# Substitutions in a minibinder against a RusA family endonuclease

The target is a RusA family crossover junction endodeoxyribonuclease from Betaproteobacteria.

Target sequence: MILLPYPVSANRYWRTFRNRTVRSAEATKYRKEAQLAFLLAGSKKIDGPVRVAIKFHPRANKDGGASKSRLDIDNVIKVTLDALNGLAYDDDKQVVAVSAELSTPIPCGGLTVTMEAA

Starting minibinder sequence: QRIEFDRAYARRLLRFTIGVMRAYGKDFLELLDGEDYPEESKEKLRRLIREEENAEELVEEFTEEDFKILFRGMERILA

Folding the sequences together gives this model.
């Protein structure tokens, strides 16, 4: 299990450069943060089929409720799988199952990600 | 691929953890009391939670192990 910062939206994660889709500077930074979180968690790369479970923690309002101004969960899935690509697994084709669900709000939002060999 | 500890990125992740620490700091302190971590690491983390205004300065003394304890503790609380 690893804890990641609130994801960059897909619209800000990728950009077009010379007719190619490339990672933005924000995406590159998010991936470096994911690398450190992976190290700090003591996680190891999986060499075979992978199951990924994502808990999406919305930002908490001052009253403790979940912010309604949040990313769509499909947006979160796309960014999360890319941030872990080349880190938790060598190729995202190794991912044979993915789930994502809203979870408990936290002050800055974030993700908890569980990865296991399938 | 070998991932190396990077203090600059660890400090950036601090902003994320400060928010969690404010919301769940009491639970984290209880977790530390129940774990067999080095007492020096526990004291650093207790100060980080209690002395929020000094967080940037305190983190300068954090080892890689101190960051691991912090993040793994927050993961357990949010699980």
């Amino acid at each position: 299990m690893i804890l990641l910062p609130y994801p960059v939206s897909a619209n800000r994660y990728w950009r077009t450069f010379r007719n190619r889709t490339v990672r933005s500077a924000e995406a590159t930074k998010y991936r470096k943060e994911a690398q450190l979180a992976f190290l700090l968690a003591g996680s190891k790369k999986i060499d075979g089929p992978v199951r990924v479970a994502i808990k999406f923690h919305p930002r908490a309002n001052k009253d403790g409720g979940a912010s309604k101004s949040r990313l769509d969960i499909d947006n979160v899935i796309k960014v999360t799988l890319d941030a872990l690509n080349g880190l938790a697994y060598d190729d995202d084709k190794q991912v044979v199952a993915v789930s994502a669900e809203l979870s408990t709000p936290i002050p800055c939002g974030g993700l908890t990600v569980t990865m296991e060999a399938a | 691929q070998r991932i190396e500890f990077d203090r600059a990125y660890a400090r950036r992740l601090l902003r994320f953890t400060i928010g969690v620490m404010r919301a769940y700091g009491k639970d984290f302190l209880e977790l530390l009391d129940g774990e067999d971590y080095p007492e020096e690491s526990k004291e650093k983390l207790r100060r980080l939670i209690r002395e929020e205004e000094n967080a940037e300065e305190l983190v300068e003394e954090f080892t890689e192990e101190d960051f691991k304890i912090l993040f793994r503790g927050m993961e357990r609380i949010l699980a």

All structures and binding outcomes here are computed predictions, and none is an experimental measurement.

(1) The starting design is the first template, the best design so far, from which each variant is made. F71S removes an aromatic ring in binder helix 4 that rests against target L40. Carrying F71S, the binder is predicted to bind worse than the template. No reliable bound structure emerges, but serine is probably too small and polar to cover the leucine.

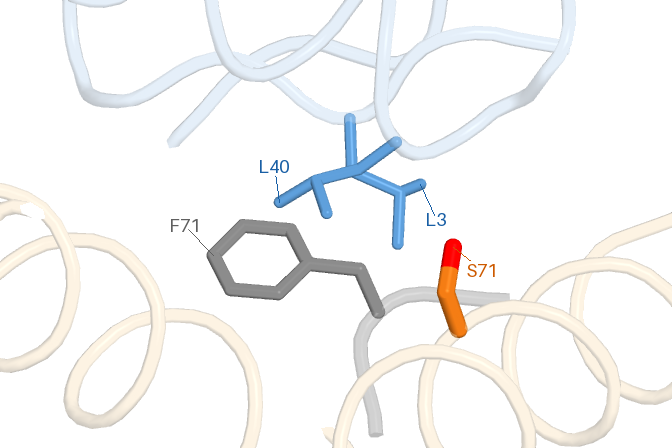
F71S beside target L3 and L40, with the old side chain gray, the new one orange and target residues blue. These views use one predicted model apiece and draw its polar contacts as dashes; the text follows the consensus of the predictions, so the two can differ.

(2) L13D+V20L alters helix 1, where L13 contacts target P5, E33 and L36, and V20 meets target I106. With this pair, the binder is impaired in predicted binding relative to the template. Its placement is uncertain. Aspartate may be ill suited to a largely nonpolar site beside acidic target E33, although the two substitutions are not tested apart.

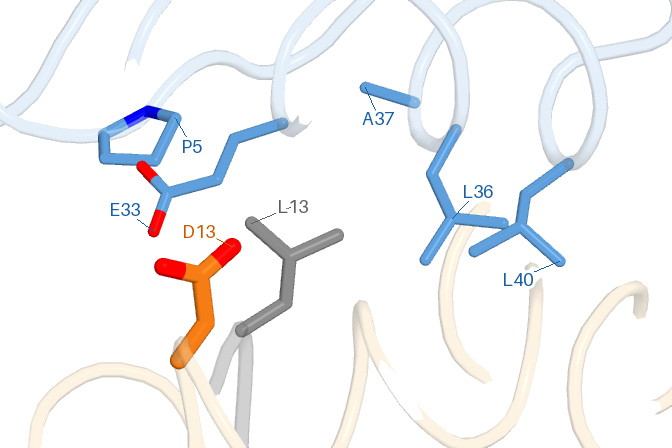
L13D, overlaid on the template's pose, with target P5, E33, L36, A37 and L40.

(3) R72L+E75I replaces two charged residues in helix 4. R72 touches target A41 and hydrogen-bonds to the backbone of target L40; E75 lies against target M1, I2 and L3 and bonds to the backbone of the last. Compared with the template, the pair produces looser predicted binding. The new contacts cannot be assigned, but neither aliphatic side chain can form hydrogen bonds, which may contribute.

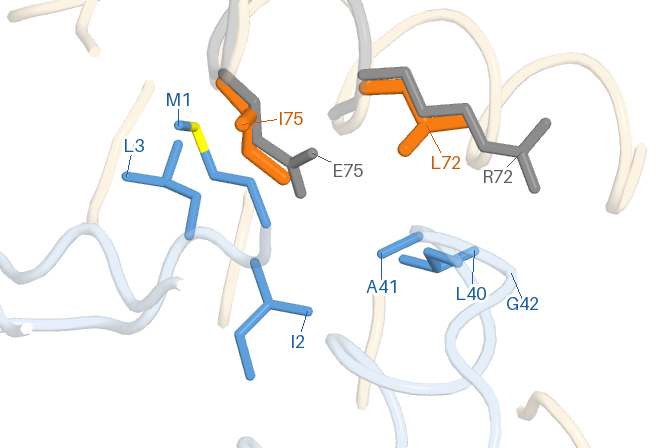
R72L+E75I, overlaid on the template's pose, with target M1, I2, L3, L40, A41 and G42.

(4) F16I exchanges a helix 1 ring that lies across target L3, L4 and P5 for a branched side chain. Bearing this substitution, the binder is expected to bind the target less strongly. The complex is not modelled with confidence, but the result suggests that hydrophobicity alone is insufficient here.

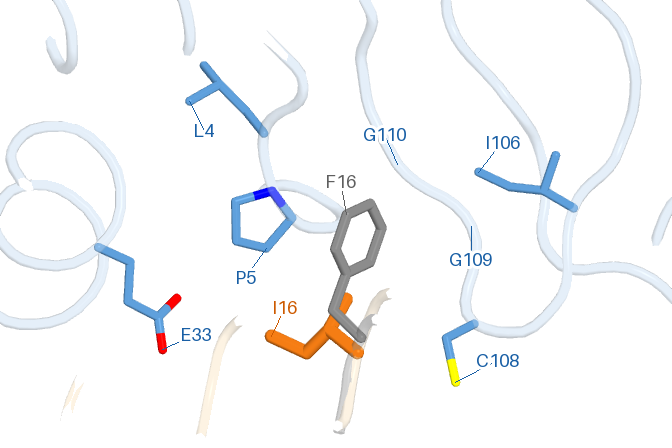
F16I with target L4, P5, E33, I106, C108, G109 and G110.

(5) A10M lengthens a helix 1 residue that only grazes target L36. The computed verdict is that the change destabilizes binding. No dependable pose shows why; there may be little room for a longer side chain.

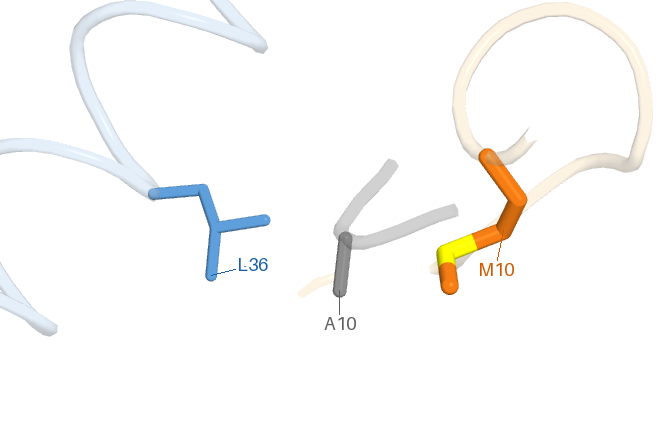
A10M, overlaid on the template's pose, with target L36.

(6) G19V+E75F changes a helix 1 glycine that brushes target P107, together with the glutamate lying against target M1, I2 and L3. Carrying both, the binder is predicted to bind worse than the template. Its position on the target is unresolved, and added bulk at either site could be responsible.

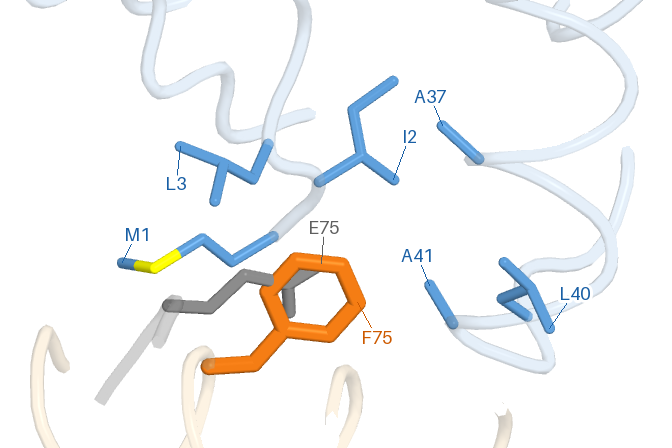
E75F with target M1, I2, L3, A37, L40 and A41.

(7) Q1R+I3R places two arginines in the binder's N-terminal loop. Q1 scarcely reaches target G86, whereas I3 nestles among target Q35, F38, L39 and L87. Relative to the template, this variant is impaired in modelled binding. It has no trustworthy pose. A charge in the mostly hydrophobic site around binder position 3 is a plausible cause, though Q1R may contribute.

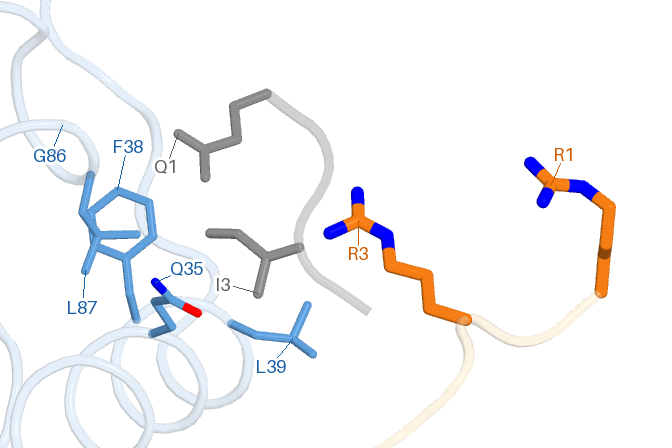
Q1R+I3R, overlaid on the template's pose, with target Q35, F38, L39, G86 and L87.

(8) A10Y puts an aromatic ring in place of the alanine near target L36. Compared with the template, it produces looser computed binding. The contacts are again uncertain, but together with A10M the result suggests that this position tolerates large residues poorly.

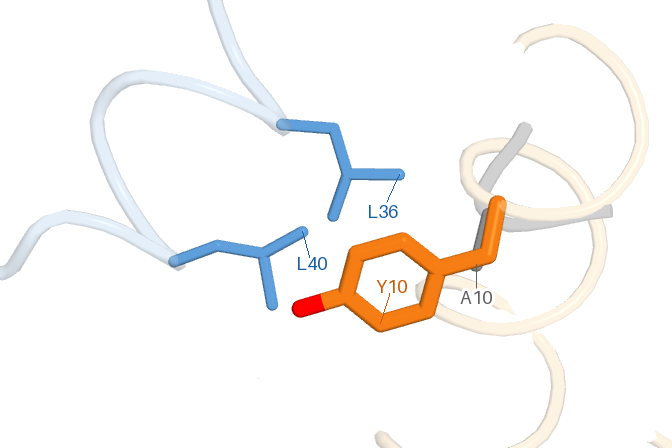
A10Y, overlaid on the template's pose, with target L36 and L40.

(9) M74Y replaces a helix 4 methionine in marginal contact with target L3. Bearing M74Y, the binder is predicted to hold the target less strongly. A rigid ring may fit less readily than a flexible chain, although no reliable structure supports this explanation.

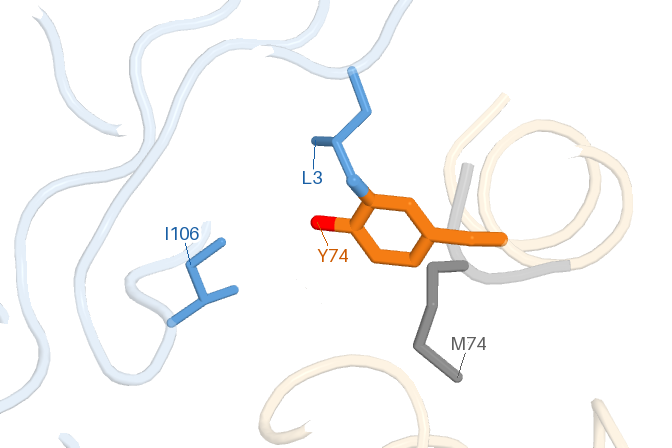
M74Y with target L3 and I106.

(10) F71D introduces an acid where the binder's phenylalanine covers target L40. The change is predicted to be destabilizing for binding. The binder cannot be placed confidently; as with serine, lost packing is a likely cost, perhaps compounded by burial of a charge.

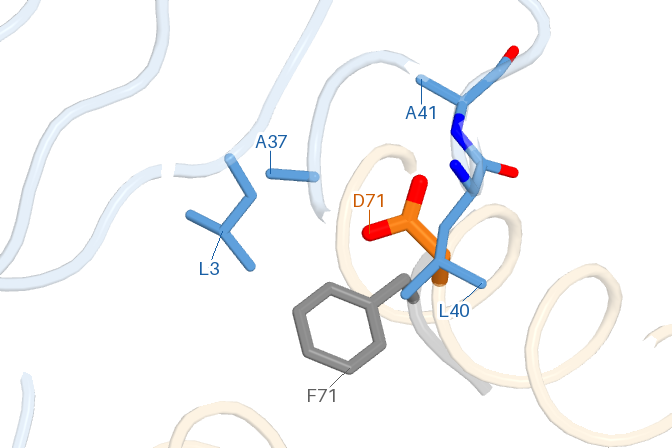
F71D, overlaid on the template's pose, with target L3, A37, L40 and A41.

(11) E75A shortens the helix 4 glutamate that contacts target M1, I2 and L3 and hydrogen-bonds to that leucine's backbone. Carrying E75A, the binder is predicted to bind far better than the template, and it becomes the new template. A75 retains only the contact with target M1, and binder L78 loses its packing against target L3, so the contacts alone do not explain the gain. Removing a carboxylate from nonpolar surroundings may outweigh the lost bond. Isoleucine and phenylalanine also remove the charge, which hints that small size matters, but each appears only with a second substitution.

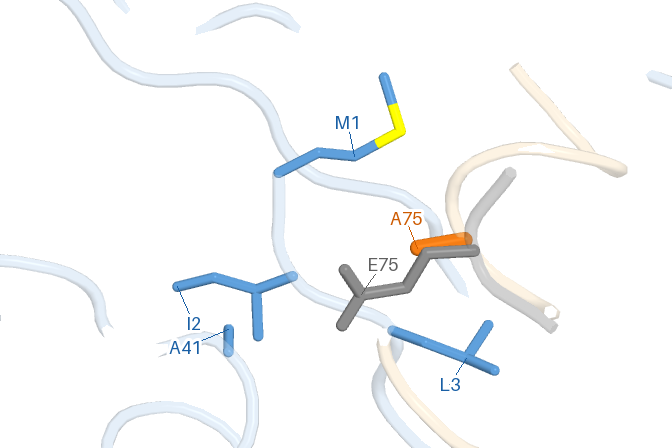
E75A with target M1, I2, L3 and A41.

(12) T17R extends a helix 1 residue that just reaches target L3. With T17R, the binder is improved in predicted binding, and the substitution joins the template. R17 lies along target L3 and hydrogen-bonds to the backbone of target G109. Binder M74 and L78 now also engage target L3, while binder F16 leaves target L3, L4 and P5 for C108. Arginine probably suits the site because its long stem covers a hydrophobic residue while its tip reaches a backbone carbonyl.

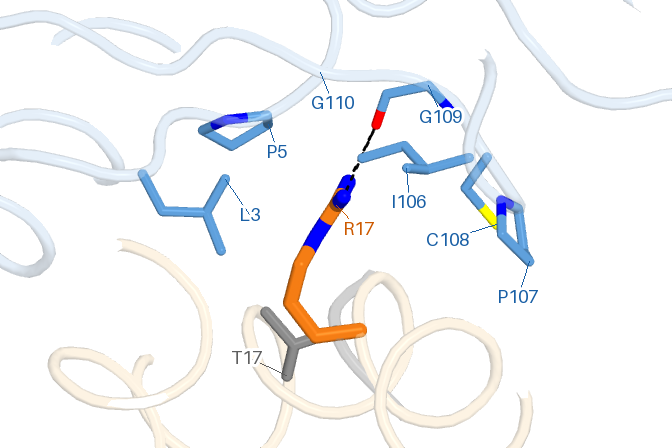
T17R with target L3, P5, I106, P107, C108, G109 and G110.

(13) R17Y replaces that arginine, with its contacts to target L3 and G109, by tyrosine. Compared with the template, it produces looser predicted binding, so arginine stays. Y17 contacts target L3 and L4 and bonds to the backbone of L4, and binder F16 regains target P5. These contacts do not readily explain the decline, though losing the bond to target G109 or the positive charge may matter.

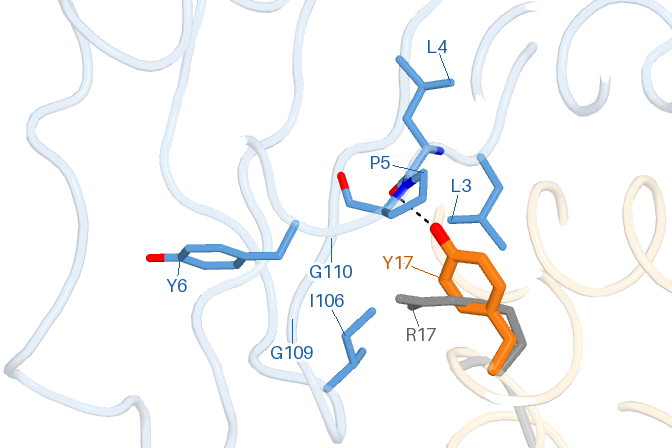
R17Y with target L3, L4, P5, Y6, I106, G109 and G110.

(14) F67M changes a helix 4 phenylalanine that, in the present template, only skims target L40. Bearing F67M, the binder is expected to bind less strongly, and the template stands. Yet M67 packs against target L40, and binder F5 and V20 gain contacts with target L36 and P107, respectively. The interface offers no clear explanation; the ring may help support the binder's own fold.

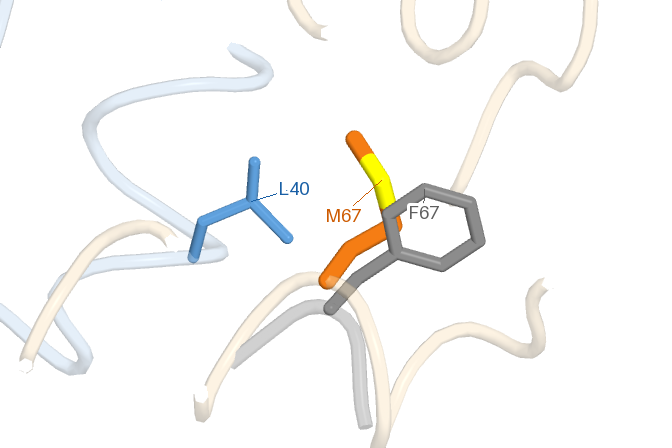
F67M with target L40.

(15) F16K puts a positive charge in place of the helix 1 ring now resting on target C108. The computed verdict is that the change stabilizes binding, and it is carried forward. K16 gives up that contact and forms a salt bridge with target E33. Unlike isoleucine, tried on the starting design, lysine offers a complementary charge, which probably more than repays the loss of the ring.

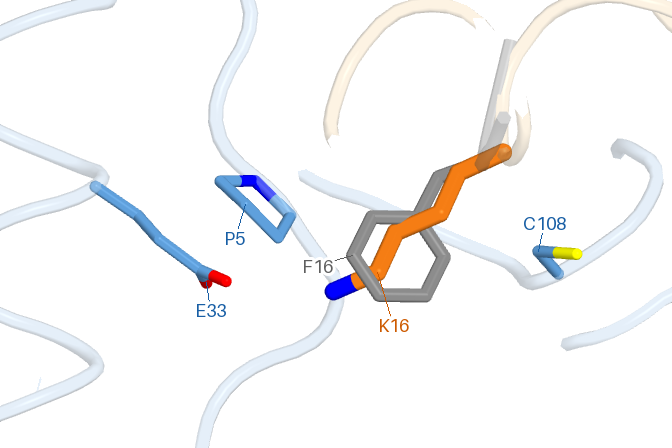
F16K with target P5, E33 and C108.

(16) A10V+L78A enlarges the alanine near target L36 and truncates a helix 4 leucine that contacts target L3 and I106. Carrying both, the binder is predicted to bind worse than the template, and neither is kept. V10 reaches target L40, but A78 only grazes target H57, T104, I106 and T112. Binder Y9 and A75 gain contacts with target L36 and L3, while binder F5, L13 and M74 lose those with target L40, P5 and L3, respectively. Either crowding at position 10 or lost hydrophobic coverage at position 78 could account for the result.

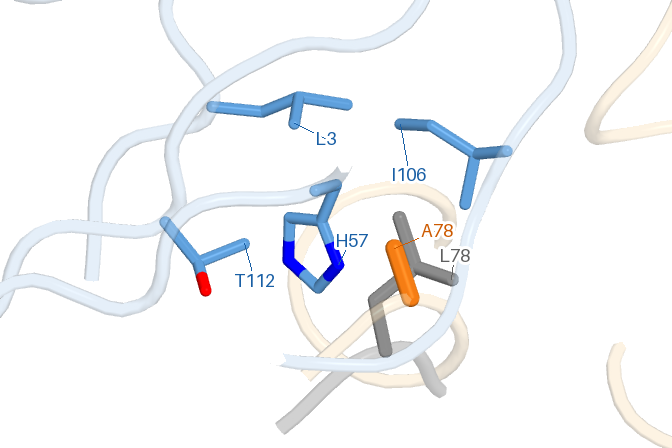
L78A with target L3, H57, I106 and T112.

(17) I3L+F71H alters the binder loop residue seated among target Q35, F38, L39 and L87, and the helix 4 ring over target L40. With this pair, the binder is improved in predicted binding and replaces the template. Binder L3 keeps the same partners. H71 contacts target L3, A37, L40 and A41 and hydrogen-bonds to the backbone of target L3, while binder Y9 and F67 gain packing against target L36 and L40, respectively. Unlike serine or aspartate, histidine preserves a ring while adding polarity. This may explain the gain, but neither substitution is tested alone.

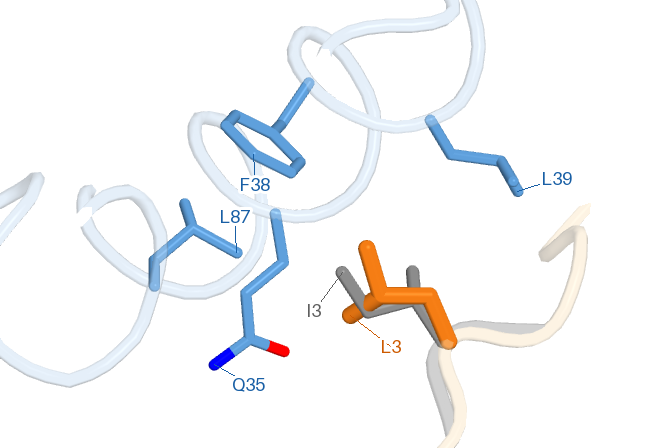
I3L with target Q35, F38, L39 and L87.

The best design carries I3L+F16K+T17R+F71H+E75A. It is predicted to bind far better than the starting design, and its interface is modelled with confidence.

Final sequence: QRLEFDRAYARRLLRKRIGVMRAYGKDFLELLDGEDYPEESKEKLRRLIREEENAEELVEEFTEEDFKILHRGMARILA

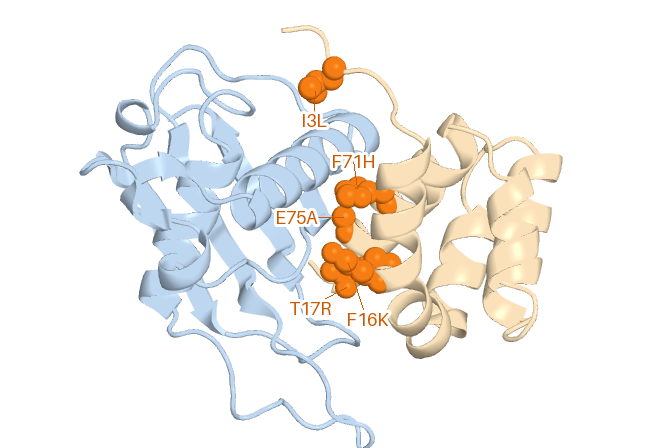
The final complex, with the target pale blue, the binder pale orange and the side chains that differ from the start as orange spheres.

The predictions favor a binder that covers this target's hydrophobic surface and adds a few well-placed polar groups. Aliphatic residues suit binder position 3, against target F38, L39 and L87; position 13, against target P5 and L36; and positions 20 and 78, against target I106. Rings at binder positions 5, 67 and 71 gather around target L40. Binder R17, H71 and R72 combine packing with hydrogen bonds to the target backbone, while binder R12 and K16 supply positive charge for target E33. Small residues are favored at binder positions 10 and 75, with alanine at 75 giving the largest predicted gain.

The predictions disfavor bulk at binder position 10, isoleucine at 16, tyrosine at 17 or 74, methionine at 67, and short polar residues at 71. Less certainly, because the evidence comes from paired substitutions, they also argue against charge at positions 3 and 13, large hydrophobic residues at 75, and truncation at 78.